Editing an antibody against a salmonid chemokine-like protein

The target is a chemokine interleukin-8-like domain-containing protein from Salmoninae, and the sequence shown may be just one domain of it. The binder is an antibody Fv. Nothing here has been measured: every structure and every effect on binding is a computed prediction.

Target sequence: MKCVIKCYSFCLLFLTAFLMHRRQRCLCLKTRDRVNSSNIVQSTVHQRSAMCDHVEIVVKLKIPSKHICLNPDSKMGRRIQTKWNLKN

Starting design: VH: QVQLVESGGGVVQPGRSLRLSCAASGFTFSDYYMHWVRQAPGKGLEWVALIDSDGSKKYYADSVKGRFTISRDNSKNTVYLQVNTLRAEDTALYYCARDRVPASSYSGTTMDYWGQGTLVTVSS VL: QSVLTQPPSVSAAPGQMVTISCSGSSSNIGNGWVSWYQHLPGTAPKLLIYDDDDRPSGIPDRFSGSKSGTSVTLGITGLQTGDEADYYCGTEGSSDTVWVFGGGTKLTVL

Structure prediction before any mutation:
């Protein structure tokens, strides 16, 4: 039992270290604090995960039709997260 | 090494048409949005058009809307600009440029690599 | 007439510092990222600064960008004769226009 518990602890530490040593595969290279809200077609909030250790907010723009990232800590970012959490 | 090479420019009379080409190499062309930008003699840079990575969305400056058509062939790594109903004010050096990040990347629009340009002269 | 306003020319001596301004509005600079381009005649334009203040690989740190409200500034320190060129700001446009450039600034190194 003690050996098994130590193996589990080492496996958890190793797994945690492995995930931390993996390159983050976040979607966002850089964030913007705001966009023209009339140019937003869709918003998606990605919660923290094994791929990315922070919240990411992706908006799809109408013109051009492209995705960009909003700062989750901005006024617009917090407003989008509140709406997202109410619906999901 | 990213490389963009424009061709198809020349001297034409007003009202005529040309097809400009931009051959791309050194990157996964089908992942990137592509731009056309022009510079008239003695003038600054003017953005002309943008095409998305699969060619389904196309955007034009007001000055060329209805007369110019951007297109691409991802199997040939080439973006095109069909320039119709040419006017004297369309005389310019035409550059193609790559958007800085792949379409799957969540970033703004800009232009990191440019070709050397192909000259279009509209002369009566 | 350019949506983004730049001074037509600036000049300074080798080794000095110069700034180039670019003024816009809340609908372009205020809502978008700004890029700066160096254009030496007879060559392709070259990206100097993207996302307001980031440098591509190979651009020395004597080139810098900054933003205040609806205006941006390109700073160049330690001027060299090879910096003599045209400089353009650019940003995302509004409405149906994806991109706009400033009118350009000619830098002369005396």

The site combines target loops, around L27, K30 to N36 and K62 to S65, with strand residues V58 and K66 to C69. It mixes positive charges with nonpolar patches. Binder residues are marked VH or VL, and unmarked residues belong to the target. Numbering is sequential along each chain, with no antibody scheme. Each candidate is made from the best design so far, called the working design, and compared with it.

VH Y106 rests against L27, V58, H67 and C69. Does VH Y106W help binding, hurt it, or leave it unchanged?

Prediction: It hurts. The tryptophan cannot be placed reliably, and its larger ring may be too much for this patch. The starting design remains the working design.

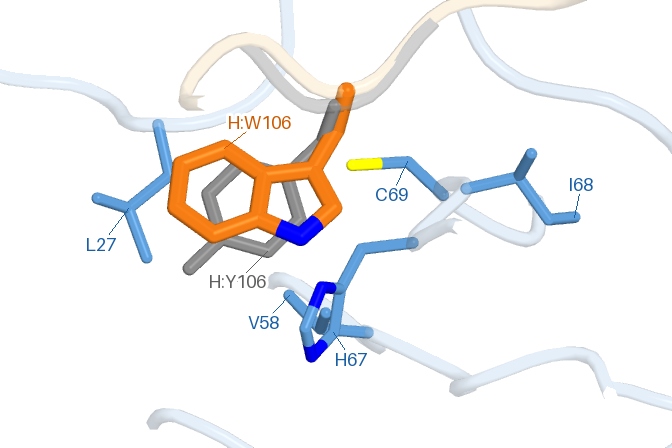
VH Y106W near L27, V58, H67 and C69, with the old side chain in gray, the new one in orange and target residues in blue. Throughout, dashed lines are the polar contacts of just the one model drawn; the discussion ignores those that don't recur across predictions.

VL V98 lies against P64. True or false: VL V98P makes the antibody a weaker binder.

Prediction: True, it becomes weaker, so valine stays. The new contacts are uncertain. Proline is also nonpolar, but it restricts the backbone and could reshape the loop.

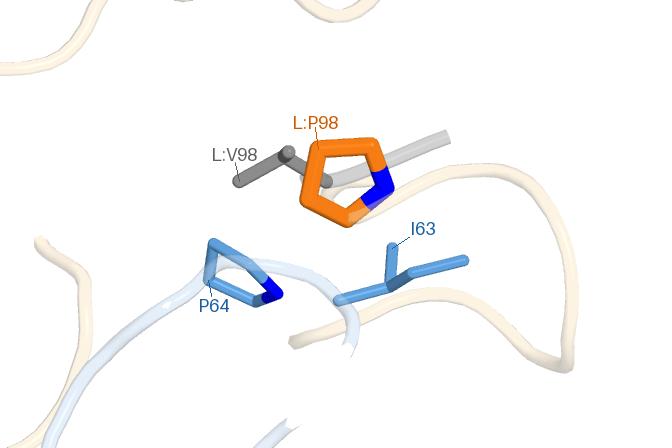
VL V98P beside target I63 and P64.

VH Y33 hydrogen-bonds to the S65 backbone and leans on K66. Is there any binding penalty from VH Y33W?

Prediction: Yes, a penalty, and the edit is dropped. No dependable arrangement emerges. Tryptophan is still aromatic, but probably cannot reproduce the bond available to tyrosine's hydroxyl.

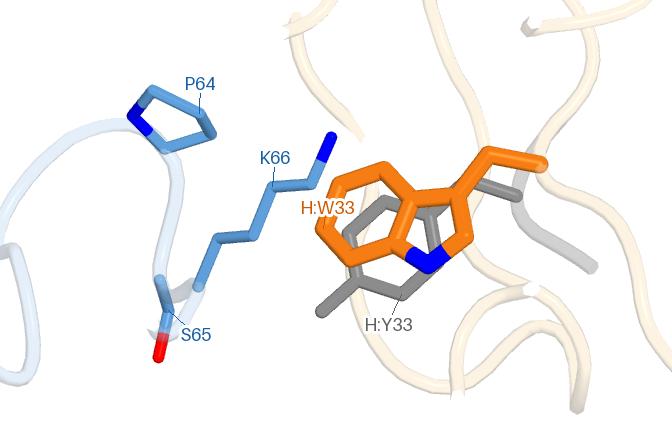
VH Y33W with target P64, S65 and K66.

VH T109 hydrogen-bonds to K66, while VL N31 has a backbone hydrogen bond with R32 and touches V35. Does VH T109V + VL N31G give better affinity than the working design has?

Prediction: No, far poorer affinity, and neither edit is kept. The geometry is unresolved. Valine lacks threonine's hydroxyl, and glycine removes a side chain while loosening the backbone, so either or both could be responsible.

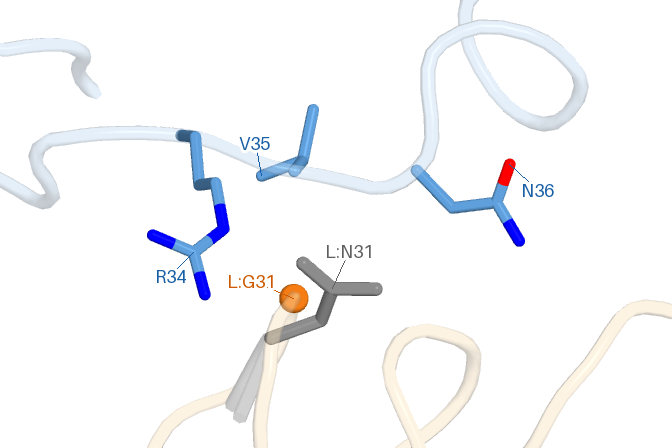
VL N31G beside target R34, V35 and N36.

VH G108 only grazes R32, K66 and I68. Would VH G108W be a gain or a loss for binding?

Prediction: A loss, so glycine stays. Where the ring would sit is unclear. Light contact need not mean spare room, and the loop may depend on glycine's small size or flexibility.

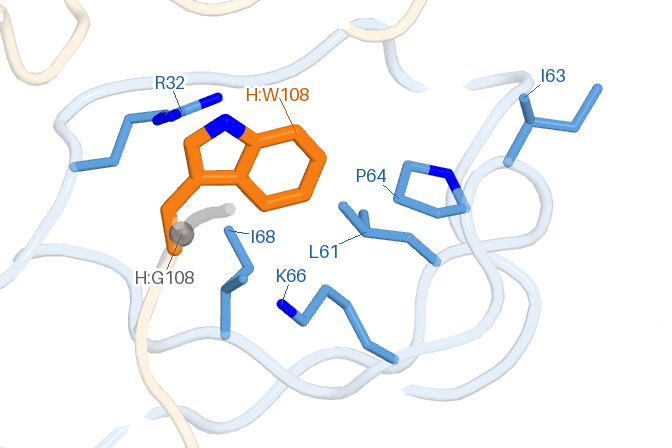
VH G108W among target R32, I63, P64, K66 and I68.

VH S107 makes faint contact with K66, H67 and I68. Rate VH S107E for binding: helpful, harmful or neutral?

Prediction: Harmful, and serine is retained. There is no trustworthy placement to explain why. A negative charge is not automatically useful on a lysine-rich surface.

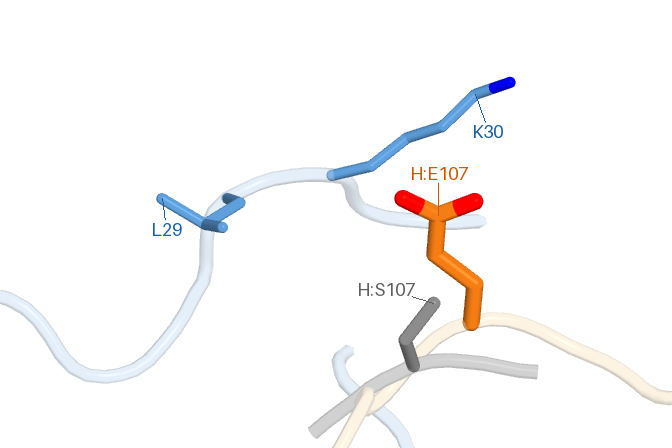
VH S107E near target L29 and K30.

VH Y106 covers L27, V58, H67 and C69, whereas VL D96 just brushes I63. True or false: VH Y106T + VL D96N weakens binding.

Prediction: False, binding strengthens, and both edits enter the working design. VH T106 hydrogen-bonds to the L27 backbone and sits against H67, I68 and C69. VL N96 has no lasting target contact. The smaller threonine may fit better, but the simultaneous loss of a charge means neither edit can take sole credit.

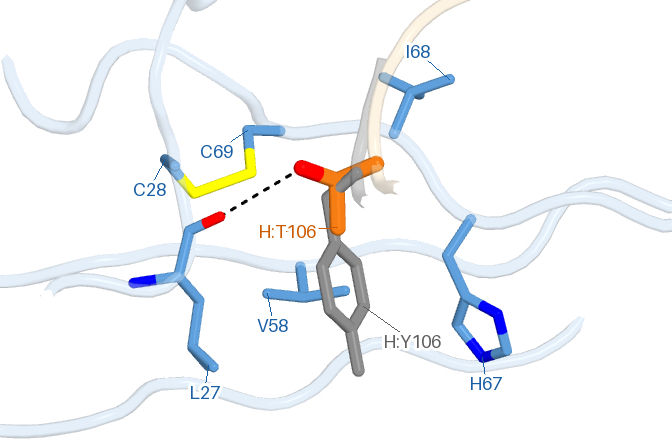
VH Y106T with target L27, V58, H67, I68 and C69.

VL E92 forms a salt bridge with R32. Does VL E92W carry any binding penalty?

Prediction: Yes, a large one, so glutamate stays. The tryptophan's position is uncertain, but replacing arginine's charge partner with a bulky neutral ring is a likely cause.

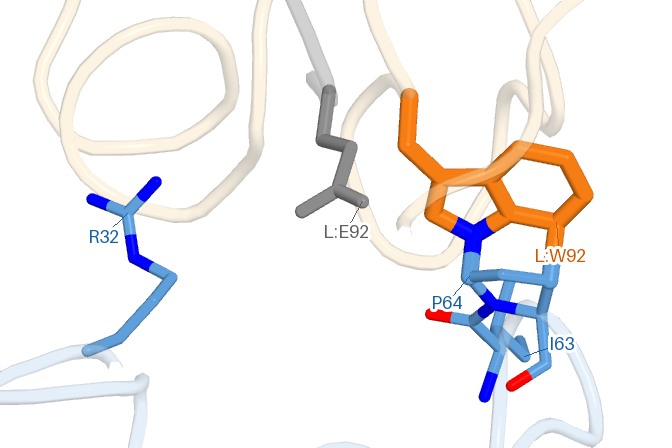
VL E92W near target R32, I63 and P64.

VH Y33 still bonds to the S65 backbone and rests on K66. Does VH Y33N improve affinity over the working design?

Prediction: No, affinity is poorer, and the edit is discarded. Its contacts cannot be assigned with confidence. Asparagine can form hydrogen bonds, but probably lacks the reach and packing surface of tyrosine.

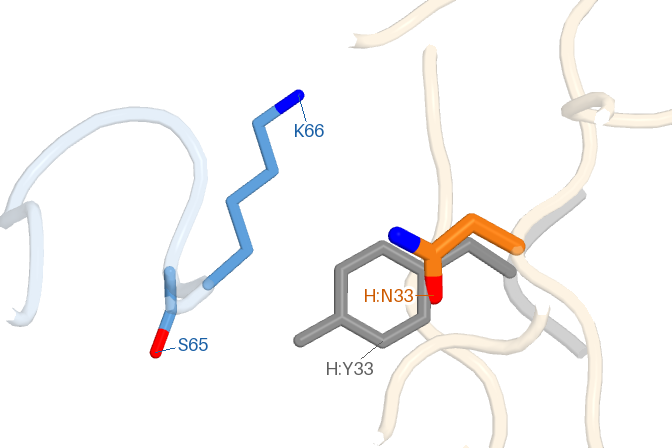
VH Y33N beside target S65 and K66.

In the working design, VL N31 has a backbone hydrogen bond with R32, hydrogen-bonds to R34 and touches V35. Would binding gain or lose from VL N31S?

Prediction: It gains, and the edit is carried forward. VL S31 keeps the R32 and V35 contacts and hydrogen-bonds to N36 in place of R34. VL S27 also gains a backbone hydrogen bond with N36. The shorter polar side chain may let this loop settle more closely against the target.

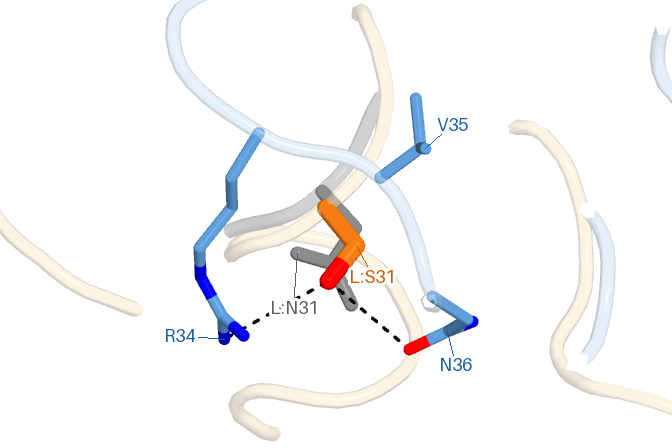
VL N31S with target R34, V35 and N36.

Consider another ring in place of VH Y33, the partner of the S65 backbone and K66. Does VH Y33H help binding, hurt it, or make no difference?

Prediction: It hurts greatly, so tyrosine stays. VH H33 still lies against K66 but loses the S65 bond. Elsewhere, VH Y59 gains a hydrogen bond to the K62 backbone and VL S31 loses its bond to N36. A ring alone appears insufficient here.

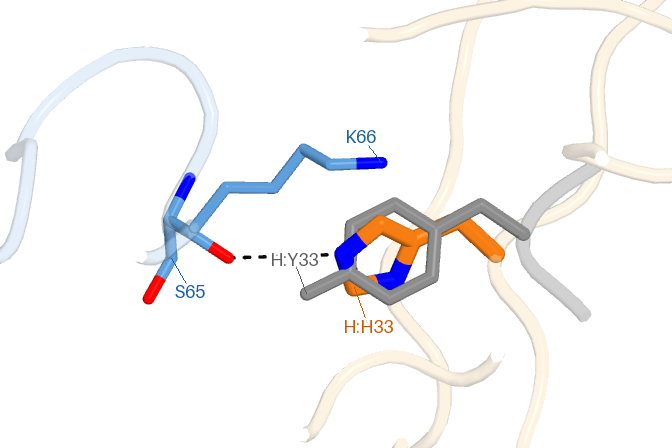
VH Y33H next to target S65 and K66.

VL S26 scarcely reaches N36, and VL D54 forms a salt bridge with K30. True or false: VL S26E + VL D54S makes a weaker binder.

Prediction: True, it is weaker, and the pair is dropped. VL E26 gains a salt bridge with R34, while VL S54 holds K30 by only a hydrogen bond. The new charge pair may not repay the lost one, though this candidate cannot separate the effects.

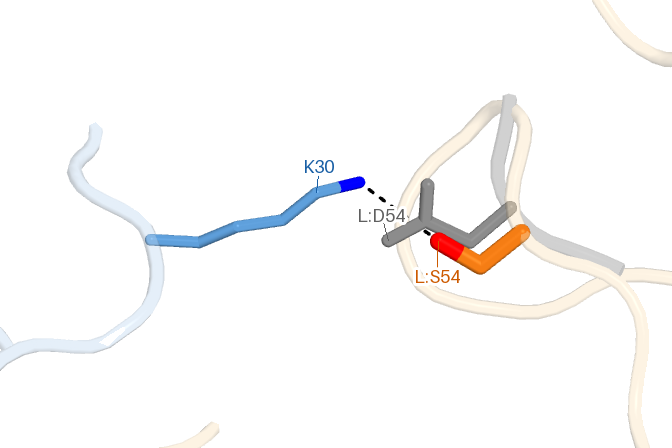
VL D54S beside target K30.

VL S31 has a backbone hydrogen bond with R32, touches V35 and hydrogen-bonds to N36. Any binding penalty from VL S31F?

Prediction: Yes, a penalty, so serine remains. VL F31 keeps the R32 bond and spreads over R34, V35 and N36. However, neither it nor VL S27 hydrogen-bonds to N36, and VH Y59 loses contact with I63. Extra packing seems a poor substitute for a close polar fit.

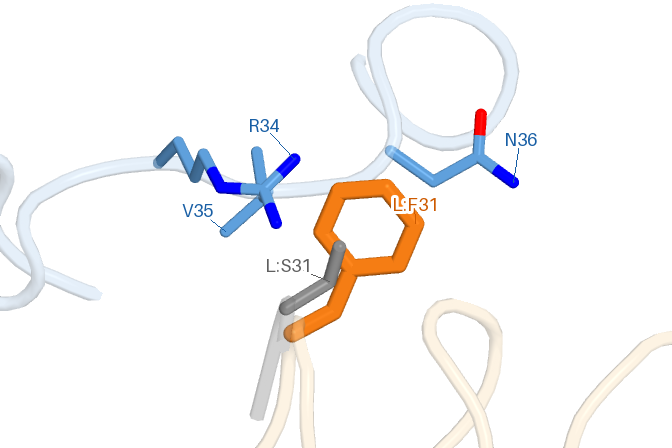
VL S31F near target R34, V35 and N36.

VH T106 now hydrogen-bonds to the L27 backbone and touches H67 and C69. Does VH T106I give better affinity than the working design has?

Prediction: Yes, better affinity, and isoleucine is adopted. VH I106 gives up the hydrogen bond and nestles against V58, H67 and I68. Given the earlier loss with tryptophan, this patch seems to suit a branched nonpolar side chain of moderate size.

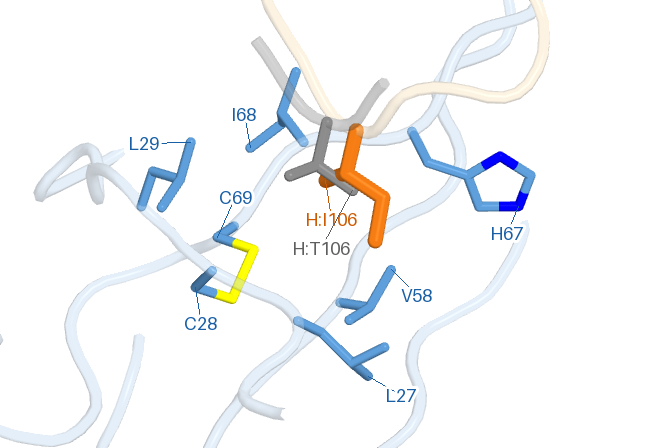
VH T106I among target L27, V58, H67, I68 and C69.

VH L50 rests on P64, and VH I106 on V58, H67 and I68. Would VH L50I + VH I106M be a gain or a loss for binding?

Prediction: A large loss, and neither edit is kept. Neither new side chain can be located reliably. Both remain nonpolar, which suggests that shape matters, but the loss cannot be assigned to one position.

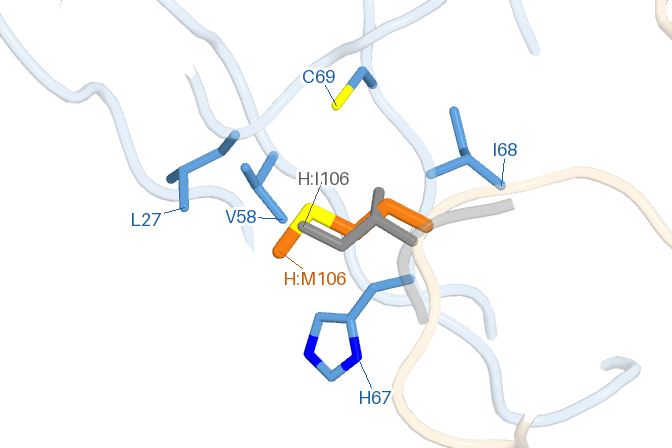
VH I106M with target L27, V58, H67, I68 and C69.

VH Y33 bonds to the S65 backbone and lies along positively charged K66. Rate VH Y33D for binding: helps, hurts or neutral?

Prediction: It hurts, and the working design stands. VH D33 hardly reaches K66. Although VH I106 picks up contact with C69, VH G108 and VH T109 lose their hydrogen bonds to K66. Aspartate is probably too short to replace tyrosine, despite its complementary charge.

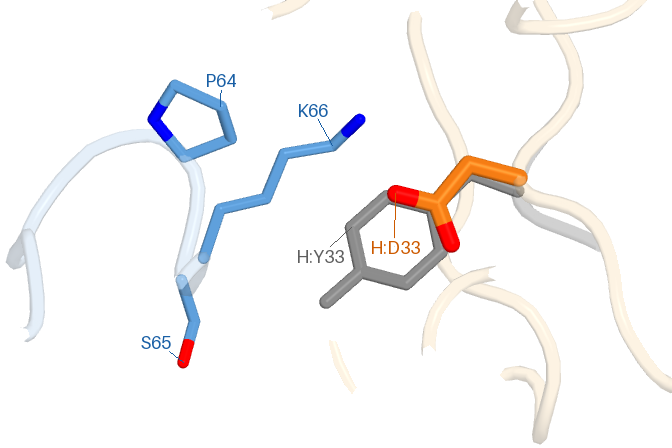
VH Y33D near target P64, S65 and K66.

The best design overall carries VH Y106I + VL N31S + VL D96N relative to the start. It is predicted to bind far better than the starting design, with moderate confidence in the modelled interface.

Final design: VH: QVQLVESGGGVVQPGRSLRLSCAASGFTFSDYYMHWVRQAPGKGLEWVALIDSDGSKKYYADSVKGRFTISRDNSKNTVYLQVNTLRAEDTALYYCARDRVPASSISGTTMDYWGQGTLVTVSS VL: QSVLTQPPSVSAAPGQMVTISCSGSSSNIGSGWVSWYQHLPGTAPKLLIYDDDDRPSGIPDRFSGSKSGTSVTLGITGLQTGDEADYYCGTEGSSNTVWVFGGGTKLTVL

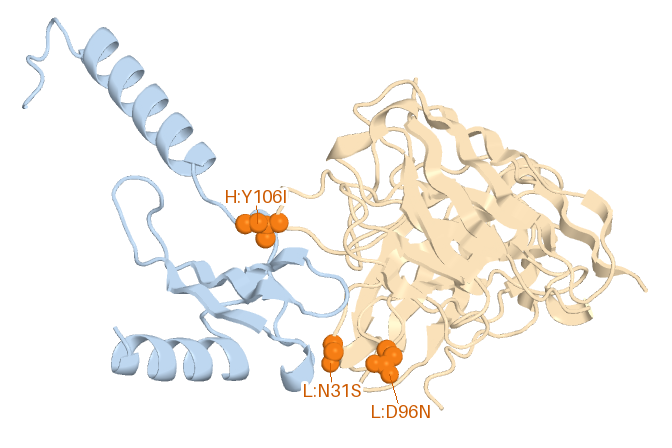
The final complex, with the target in pale blue, the binder in pale orange and side chains that differ from the start as orange spheres.

The predictions favor acidic partners placed at the target's positive charges: VL D53 and VL D54 at K30, VL E92 at R32, and VH D99 at K66, which also hydrogen-bonds with VH T109. VL W33 covers K30 to R32, while VH L50, VH Y59 and VL V98 supply nonpolar surface around P64. At VH 33 they favor tyrosine over every alternative tried, probably because it both reaches the S65 backbone and lies against K66.

They also favor a medium, branched hydrophobic residue at VH 106, against V58, H67 and I68, and a small polar residue at VL 31 that can hydrogen-bond to N36. The separate value of VL N96 is unknown. They argue against adding bulky rings at VH 106, VH 108, VL 31 or VL 92, putting proline at VL 98, or adding an acid at VH 33 or VH 107 simply because a lysine is nearby.